The target is phosphoserine phosphatase from Campylobacterota.

Target sequence: MSKLAVFDFDSTLMDGETIDFLAAPLGLEEAVASITERAMAGELDFFKSLVARVALIEGLEEERVNAICSELPMMPGAQEVVTGLKERGYTVVCFSGGFRNATKPACEKLGIDADFSNFLHTERGILTGQVGGEMMYSDAKGDMIVRMQGLLGVSRADTLVVGDGANDMSMFAHADTRVAFCAKPVLKKAATHCVDEKDLTQILKIVDSL

Starting minibinder sequence: SKVQRLFNATYNHFLGTSEYVDFDVEGFSDDNLDLDKIFEYLLEQIGIDDDDEEGKDDLYSFIKRNIRILER

Co-folded model of the target and the binder:
């Protein structure tokens, strides 16, 4: 009987926001930040915010996207926590509202068992500015964790989730061990444990105390 | 068994249900998950039409990904 560990990608396994790294070479950081601020002010929901930000990077070559994504900074302790959790009998997966261009290579490098994220649509190797996939609604992470639990035969008592923001609340609802990692206050209120420093190895100490 | 959990996860996903079904798993092995054999069986159990190519592709892809997860 395995155990399940689920990680968010941006601001959890990776030290930053993927869309910001993609926008930087286009000089679009401020435009992306403006859309993010509108979403935080309640003017856009998560899906509309994602669609609007991806629209700004229309025309970027997919080869350039992949090059940028290959250099994304991993959160301190990311390799150690994945290796350590697998040694402790966890199946380790990543759920992200971001893009497989980032999550797939990073998760392969870390040894994560599966990644689930969205895709950037391309035509002839060029981003069209459109995005789609399985992580395009607010409860997507929660729905996916329930599917994984059923597939693996794992209960919520054997499920660990790690995230940083409000978009992780839906998966927190399905795990008995809920780690808020350098997280927003709203997530900390729902957490069983908080890690307030950028060091994912602290999660291994939490798991060992269970 | 792995086969029962895979069959239930797939069946429940495609039918939108949450009830356990005790499938006849004779002829399937937890140690060697045969994608094509599993696909043909579940295609029949779920009742996807032979001419529904999109539905068949979705089922095949779903099973393939979950087998990969189970074989870790």
């Amino acid at each position: 009987m395995s155990k399940l560990a689920v990680f968010d990608f941006d601001s959890t396994l990776m030290d930053g926001e993927t869309i910001d790294f993609l926008a930087a070479p286009l000089g679009l950081e401020e435009a992306v930040a403006s859309i993010t601020e509108r979403a935080m002010a309640g003017e856009l929901d998560f899906f509309k915010s994602l669609v609007a930000r991806v629209a700004l990077i229309e025309g970027l070559e997919e080869e350039r996207v992949n090059a940028i994504c290959s250099e994304l900074p991993m959160m301190p302790g990311a390799q150690e926590v994945v290796t350590g959790l697998k040694e402790r009998g966890y199946t380790v997966v990543c759920f992200s509202g971001g893009f497989r261009n980032a999550t797939k290579p990073a998760c392969e490098k870390l040894g994560i068992d599966a990644d689930f994220s969205n895709f950037l649509h391309t035509e002839r190797g060029i981003l069209t500015g459109q995005v789609g996939g399985e992580m395009m609604y607010s409860d997507a992470k929660g729905d996916m964790i329930v599917r994984m639990q059923g597939l693996l035969g794992v209960s919520r008592a054997d499920t660990l989730v790690v995230g940083d923001g409000a978009n992780d609340m839906s998966m927190f609802a399905h795990a008995d061990t809920r780690v808020a990692f350098c997280a927003k206050p709203v997530l900390k209120k729902a957490a069983t444990h908080c890690v307030d420093e950028k060091d994912l190895t602290q999660i291994l100490k939490i798991v060992d105390s269970l | 068994s792995k086969v029962q959990r895979l069959f239930n996860a797939t069946y429940n996903h495609f039918l939108g249900t949450s009830e356990y079904v005790d499938f006849d798993v004779e002829g399937f092995s937890d140690d060697n998950l045969d994608l094509d054999k599993i696909f043909e069986y579940l295609l029949e159990q779920i009742g996807i039409d032979d001419d529904d190519e999109e539905g068949k592709d979705d089922l095949y892809s779903f099973i393939k990904r979950n087998i990969r997860i189970l074989e870790r």

Nothing here comes from experiment: the structures and the effects on binding are all computed predictions.

We begin with R65->F, in the binder's third helix. The starting design cannot be placed reliably on the target, so R65 has no contacts we can trust. The short version: likely worse binding. The variant has no dependable placement either, and the starting design remains the incumbent, the best design so far.

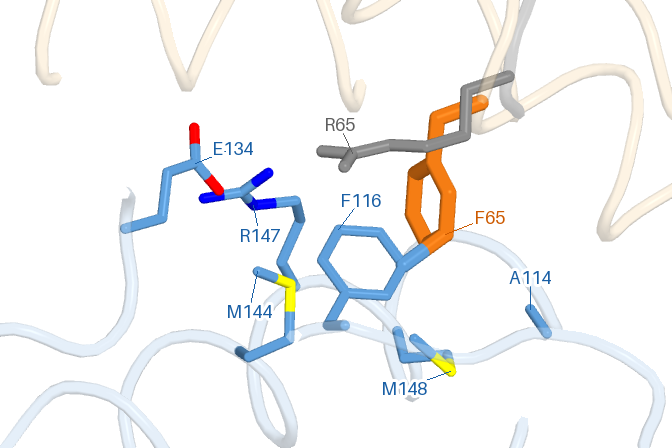
R65->F near target F116, E134 and M144, with the old side chain gray, the new one orange and target residues blue. Each close-up shows one of several predicted models, with close polar atoms joined by dashes; a bond that most other predictions lack is treated as absent in the text.

L6->F enlarges a hydrophobic side chain in the binder's first helix, where the leucine's partners are likewise unknown. Owing to this swap, the complex is predicted to weaken. The binder's position stays uncertain, so no contact explains the loss.

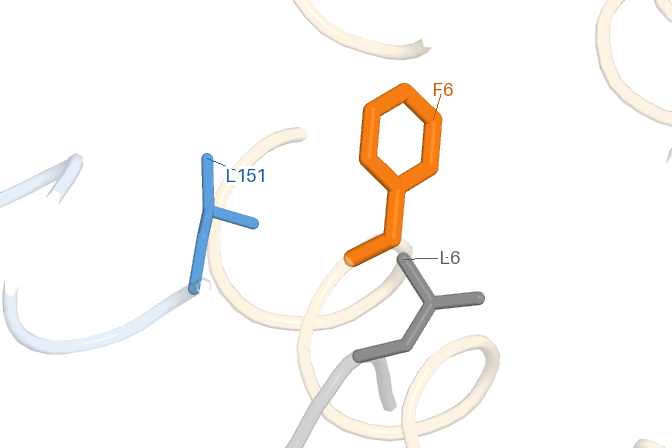
L6->F beside target L151.

R5->E reverses a charge in the first helix, at an arginine with no established partner. In terms of predicted binding, this is a step backward from the incumbent. Without a reliable structure, we cannot tie the result to any particular charge pair.

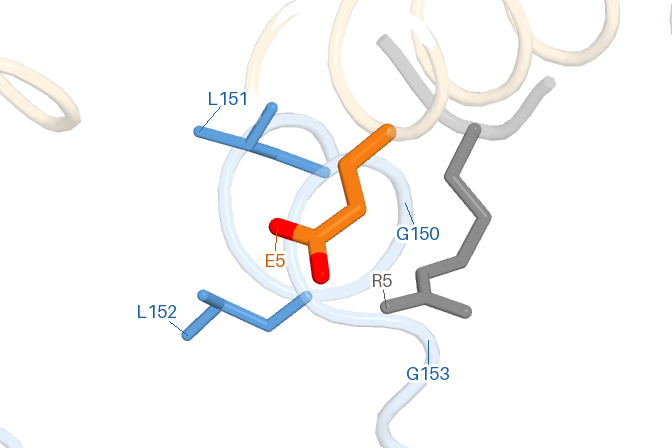
R5->E with target G150, L151, L152 and G153.

L6->N returns to the unplaced leucine and substitutes a polar amide. The computed effect on binding is unfavorable, and the docking remains unresolved. Leucine outperforms both a larger and a more polar residue, perhaps because it suits the binder's own helix better.

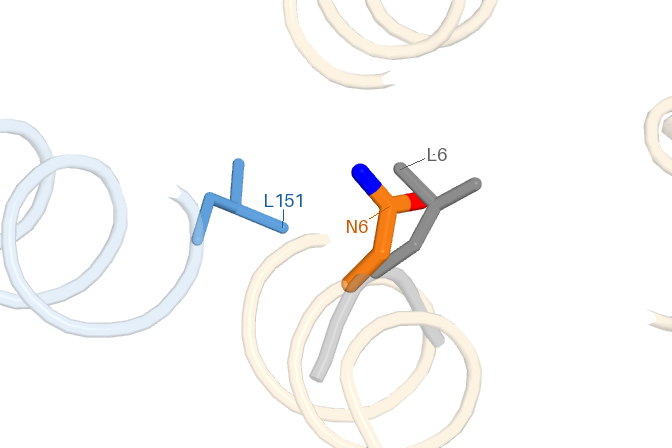
L6->N near target L151, with the old binder laid onto the new pose.

I69->E puts a charge in place of a third-helix isoleucine whose contacts are undetermined. Here the swap lowers predicted binding. Losing hydrophobic surface may be the cost, but the variant offers no trustworthy interface to check.

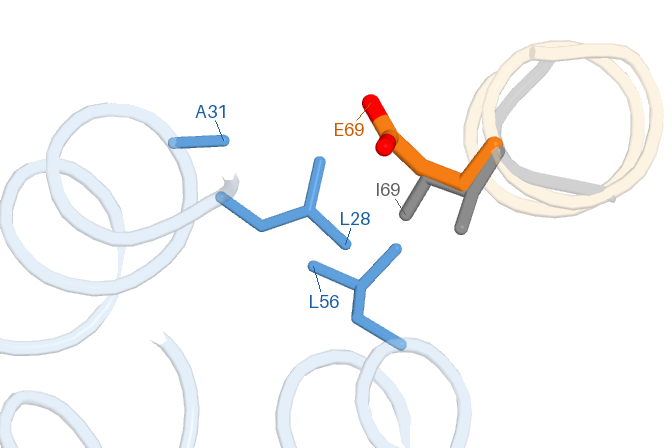
I69->E near target L28, A31 and L56, with the old binder superimposed on the new pose.

R5->Y exchanges the first-helix arginine, still without assigned contacts, for an aromatic ring. In short, binding is likely worse. Again no clear arrangement emerges to say why, and the starting design stays.

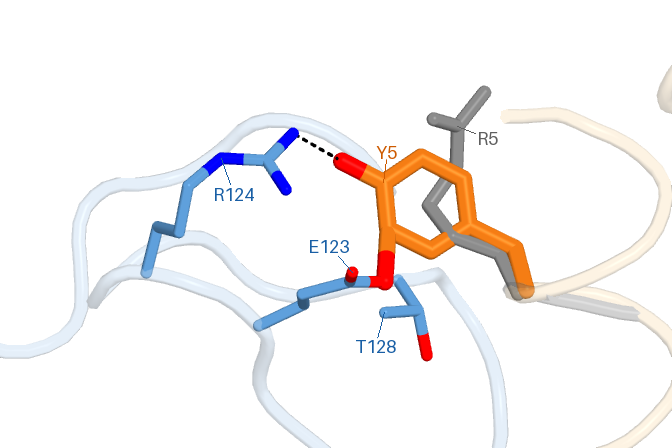
R5->Y near target E123, R124 and T128, with the old binder overlaid on the new pose.

D58->L replaces a third-helix aspartate, also without known partners, with a nonpolar side chain of similar size. Owing to this swap, the modelled complex strengthens greatly. The binder now takes a definite position, with its L58 against target F119. A plausible reason is that leucine can cover an aromatic ring without the penalty of stripping water from a carboxylate. This variant becomes the incumbent.

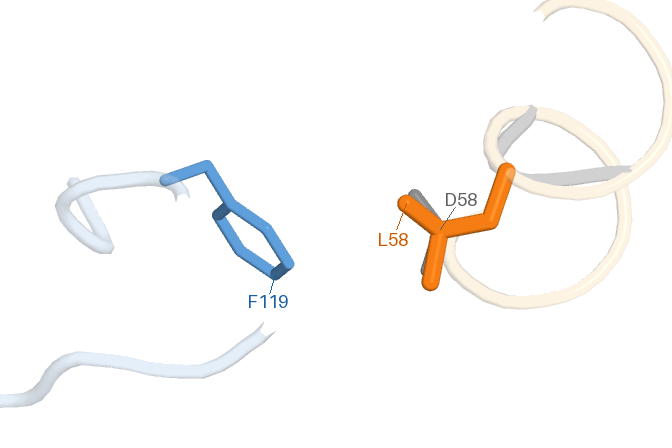
D58->L beside target F119, with the old binder laid onto the new pose.

H13->F alters a first-helix histidine that rests against target M144 and R147. For predicted binding, this is a step back from the incumbent. The phenylalanine keeps both neighbors and adds target E134, but the backbone hydrogen bonds from binder N12 and T17 to target R147 disappear. The added contact probably fails to repay that loss.

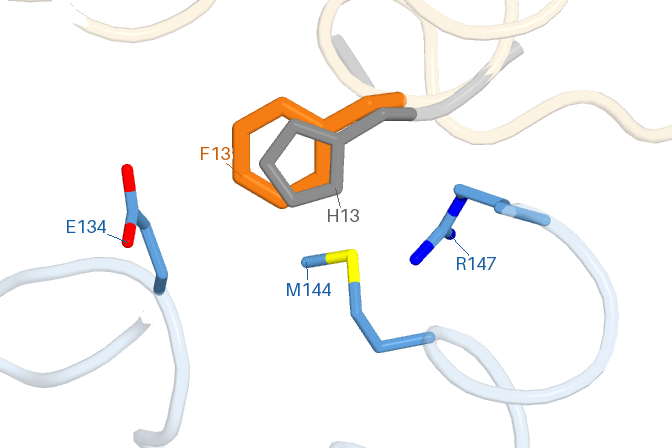
H13->F among target E134, M144 and R147.

L70->M changes a third-helix leucine that lies against target L151. The predicted effect on binding is strongly unfavorable. The binder no longer holds a reliable position. Both residues are hydrophobic, which suggests that leucine's branched shape supplies a fit that flexible methionine cannot.

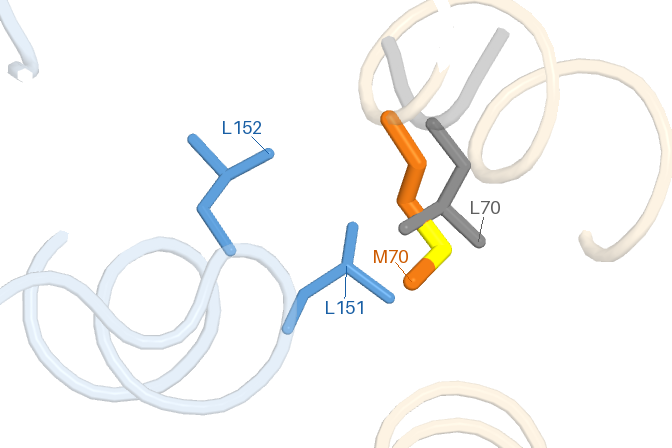
L70->M with target L151 and L152.

H13->E places an acid where the binder's histidine meets target M144 and R147. Here the swap raises predicted binding, and it is carried forward. E13 touches target M144 and E134, despite sharing the latter's charge. Binder R5 gains contact with target G150, and binder I69 with target M148. Meanwhile, binder N12 and S61 lose their hydrogen bonds to target R147 and R100, respectively, and binder L58 leaves target F119. These mixed changes do not clearly explain the gain.

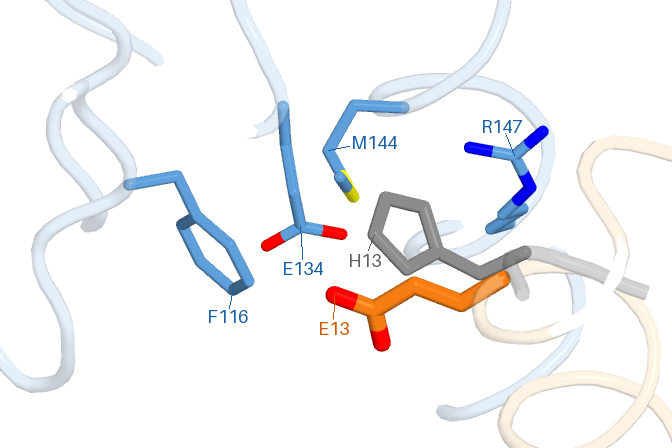
H13->E with target F116, E134, M144 and R147.

R5->N shortens a binder arginine that now lies along target G150 and L151 and hydrogen-bonds to the latter's backbone. The short version: likely much worse binding. Asparagine retains only the packing against target L151. It is probably too short to reach the backbone at this helix end as arginine does.

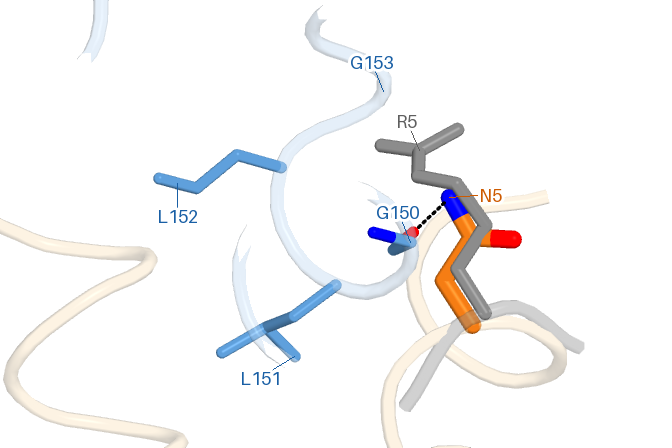
R5->N beside target G150, L151, L152 and G153.

N66->L removes a polar amide from the third helix, where it touches target L151. With this swap, the complex is predicted to strengthen substantially. L66 nestles among target F116, M148 and L151, a nonpolar patch that presumably suits leucine better than an amide needing hydrogen-bond partners. Binder E13 now forms a salt bridge with target R147, while binder L58 and S61 recover their contacts with target F119 and R100. Binder R5 gives up packing against target G150, as do binder L6 and A9 against target L151. The incumbent now carries D58->L + H13->E + N66->L.

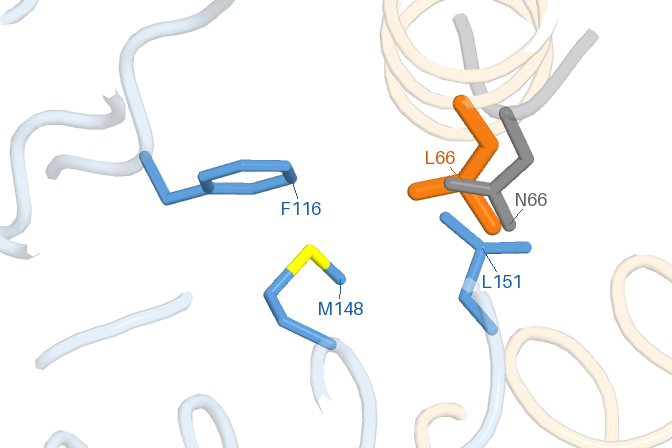
N66->L among target F116, M148 and L151.

E13->F replaces the binder glutamate that leans on target R147 and pairs with its charge. In terms of predicted binding, this is neither a clear gain nor a clear loss, so E13 stays. The ring contacts target E134, M144 and R147, and binder L58 also reaches target E134. That extra packing may offset the loss of the salt bridge and of binder T17's backbone hydrogen bond. Notice that phenylalanine lost to histidine earlier: a residue's value appears to depend on the surrounding design.

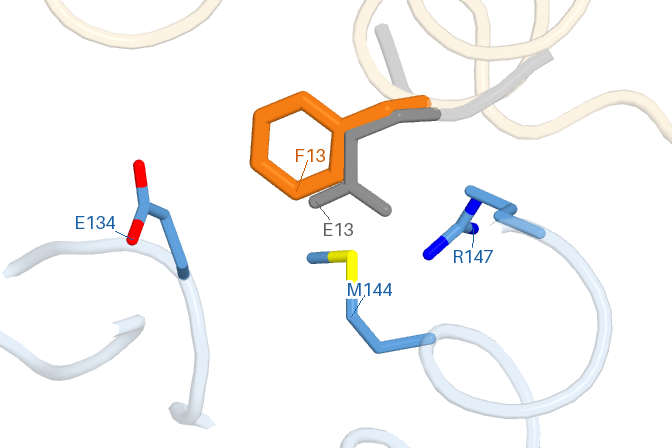
E13->F with target E134, M144 and R147.

E13->I trades the same salt bridge to target R147 for a branched hydrophobic side chain. The computed effect on binding is unfavorable. Isoleucine touches target D143, M144 and R147, and binder N12 gains packing against target R147. Lost charge alone cannot be the explanation, since phenylalanine is tolerated in this background. Isoleucine's shape may simply compensate less well.

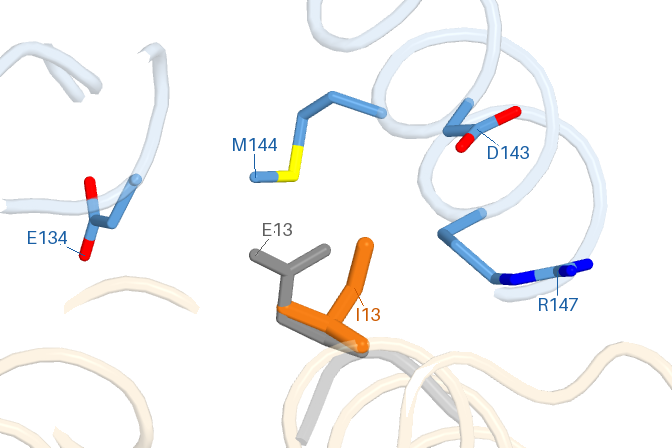
E13->I with target E134, D143, M144 and R147.

L6->A trims a first-helix leucine that now only grazes target L151. Here the swap lowers predicted binding. Alanine keeps that faint contact, but binder R68 loses its hydrogen bond to the backbone of target D113. Since phenylalanine and asparagine also fared worse, L6 may help position the binder's own helices.

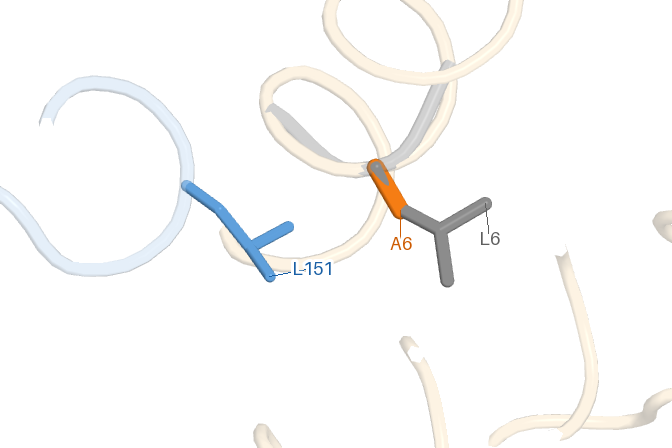
L6->A beside target L151.

F62->W enlarges a third-helix ring seated on target F116 and M144. In short, binding is likely worse. Tryptophan keeps those partners and adds target E134, but binder L66 loses target M148, and binder T17 loses its backbone hydrogen bond to target R147. The bulkier ring probably nudges other contacts out of place.

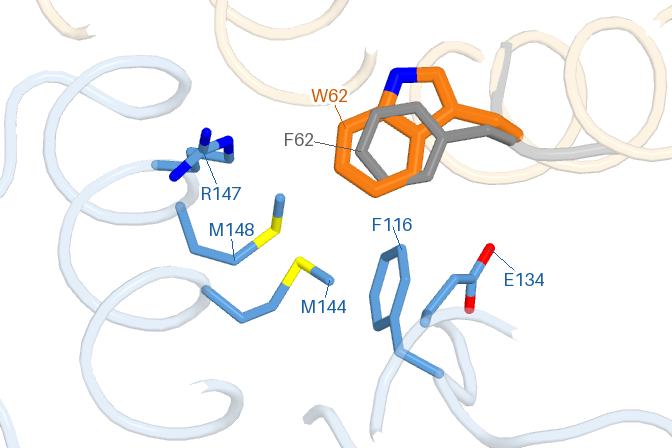
F62->W among target F116, E134, M144, R147 and M148.

R72->Y changes the binder's terminal loop residue, which touches target T91 and forms a salt bridge with target D113, close to the positive charge of target K86. Owing to this swap, the complex is expected to weaken. Tyrosine merely brushes target D113. The lost salt bridge and packing seem to outweigh any relief from repulsion, and the incumbent stands.

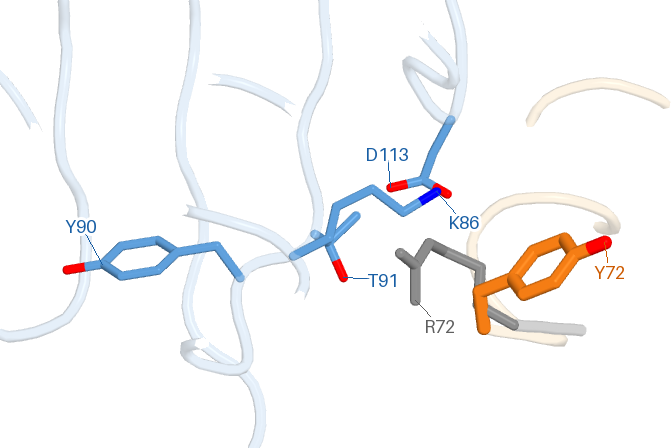
R72->Y with target K86, Y90, T91 and D113.

The best design overall is D58->L + H13->E + N66->L. It has a confidently modelled interface and is predicted to bind far better than the start.

Its sequence: SKVQRLFNATYNEFLGTSEYVDFDVEGFSDDNLDLDKIFEYLLEQIGIDDDDEEGKDLLYSFIKRLIRILER

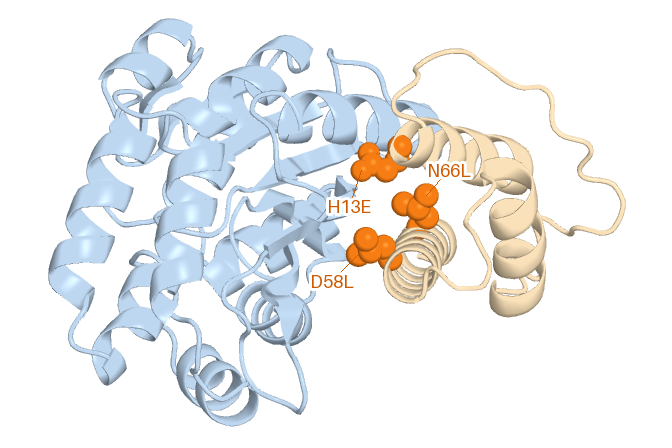
The whole final complex, with the target pale blue, the binder pale orange and the side chains that differ from the start as orange spheres.

What does this target want from a binder? The predictions favor a hydrophobic helix face laid across target F116, F119, M144, M148 and L151. Leucines at binder positions 58 and 66 bring the largest gains. Binder F62, I69 and L70 complete that face, with I69 reaching target V93, A114, F116, L151 and L152.

Around this core, the favored design makes polar contacts. Binder R5 and R68 hydrogen-bond to the target backbone, binder R65 and R72 pair with target E134 and D113, and binder S61 bonds to target R100. Target R147 is held by binder E13 and the backbone of binder N12 and T17. Position 13 allows some choice: with both leucines in place, phenylalanine does about as well as glutamate, while isoleucine does worse.

The predictions argue against polar side chains on the hydrophobic face, against replacing binder L6, and against giving up the arginines at binder positions 5, 65 and 72, although the swaps at 65 and 69 were tested only before the binder had a reliable position. They also disfavor tryptophan at 62 and methionine at 70, which suggests that a side chain on this face needs the right shape as well as a nonpolar surface.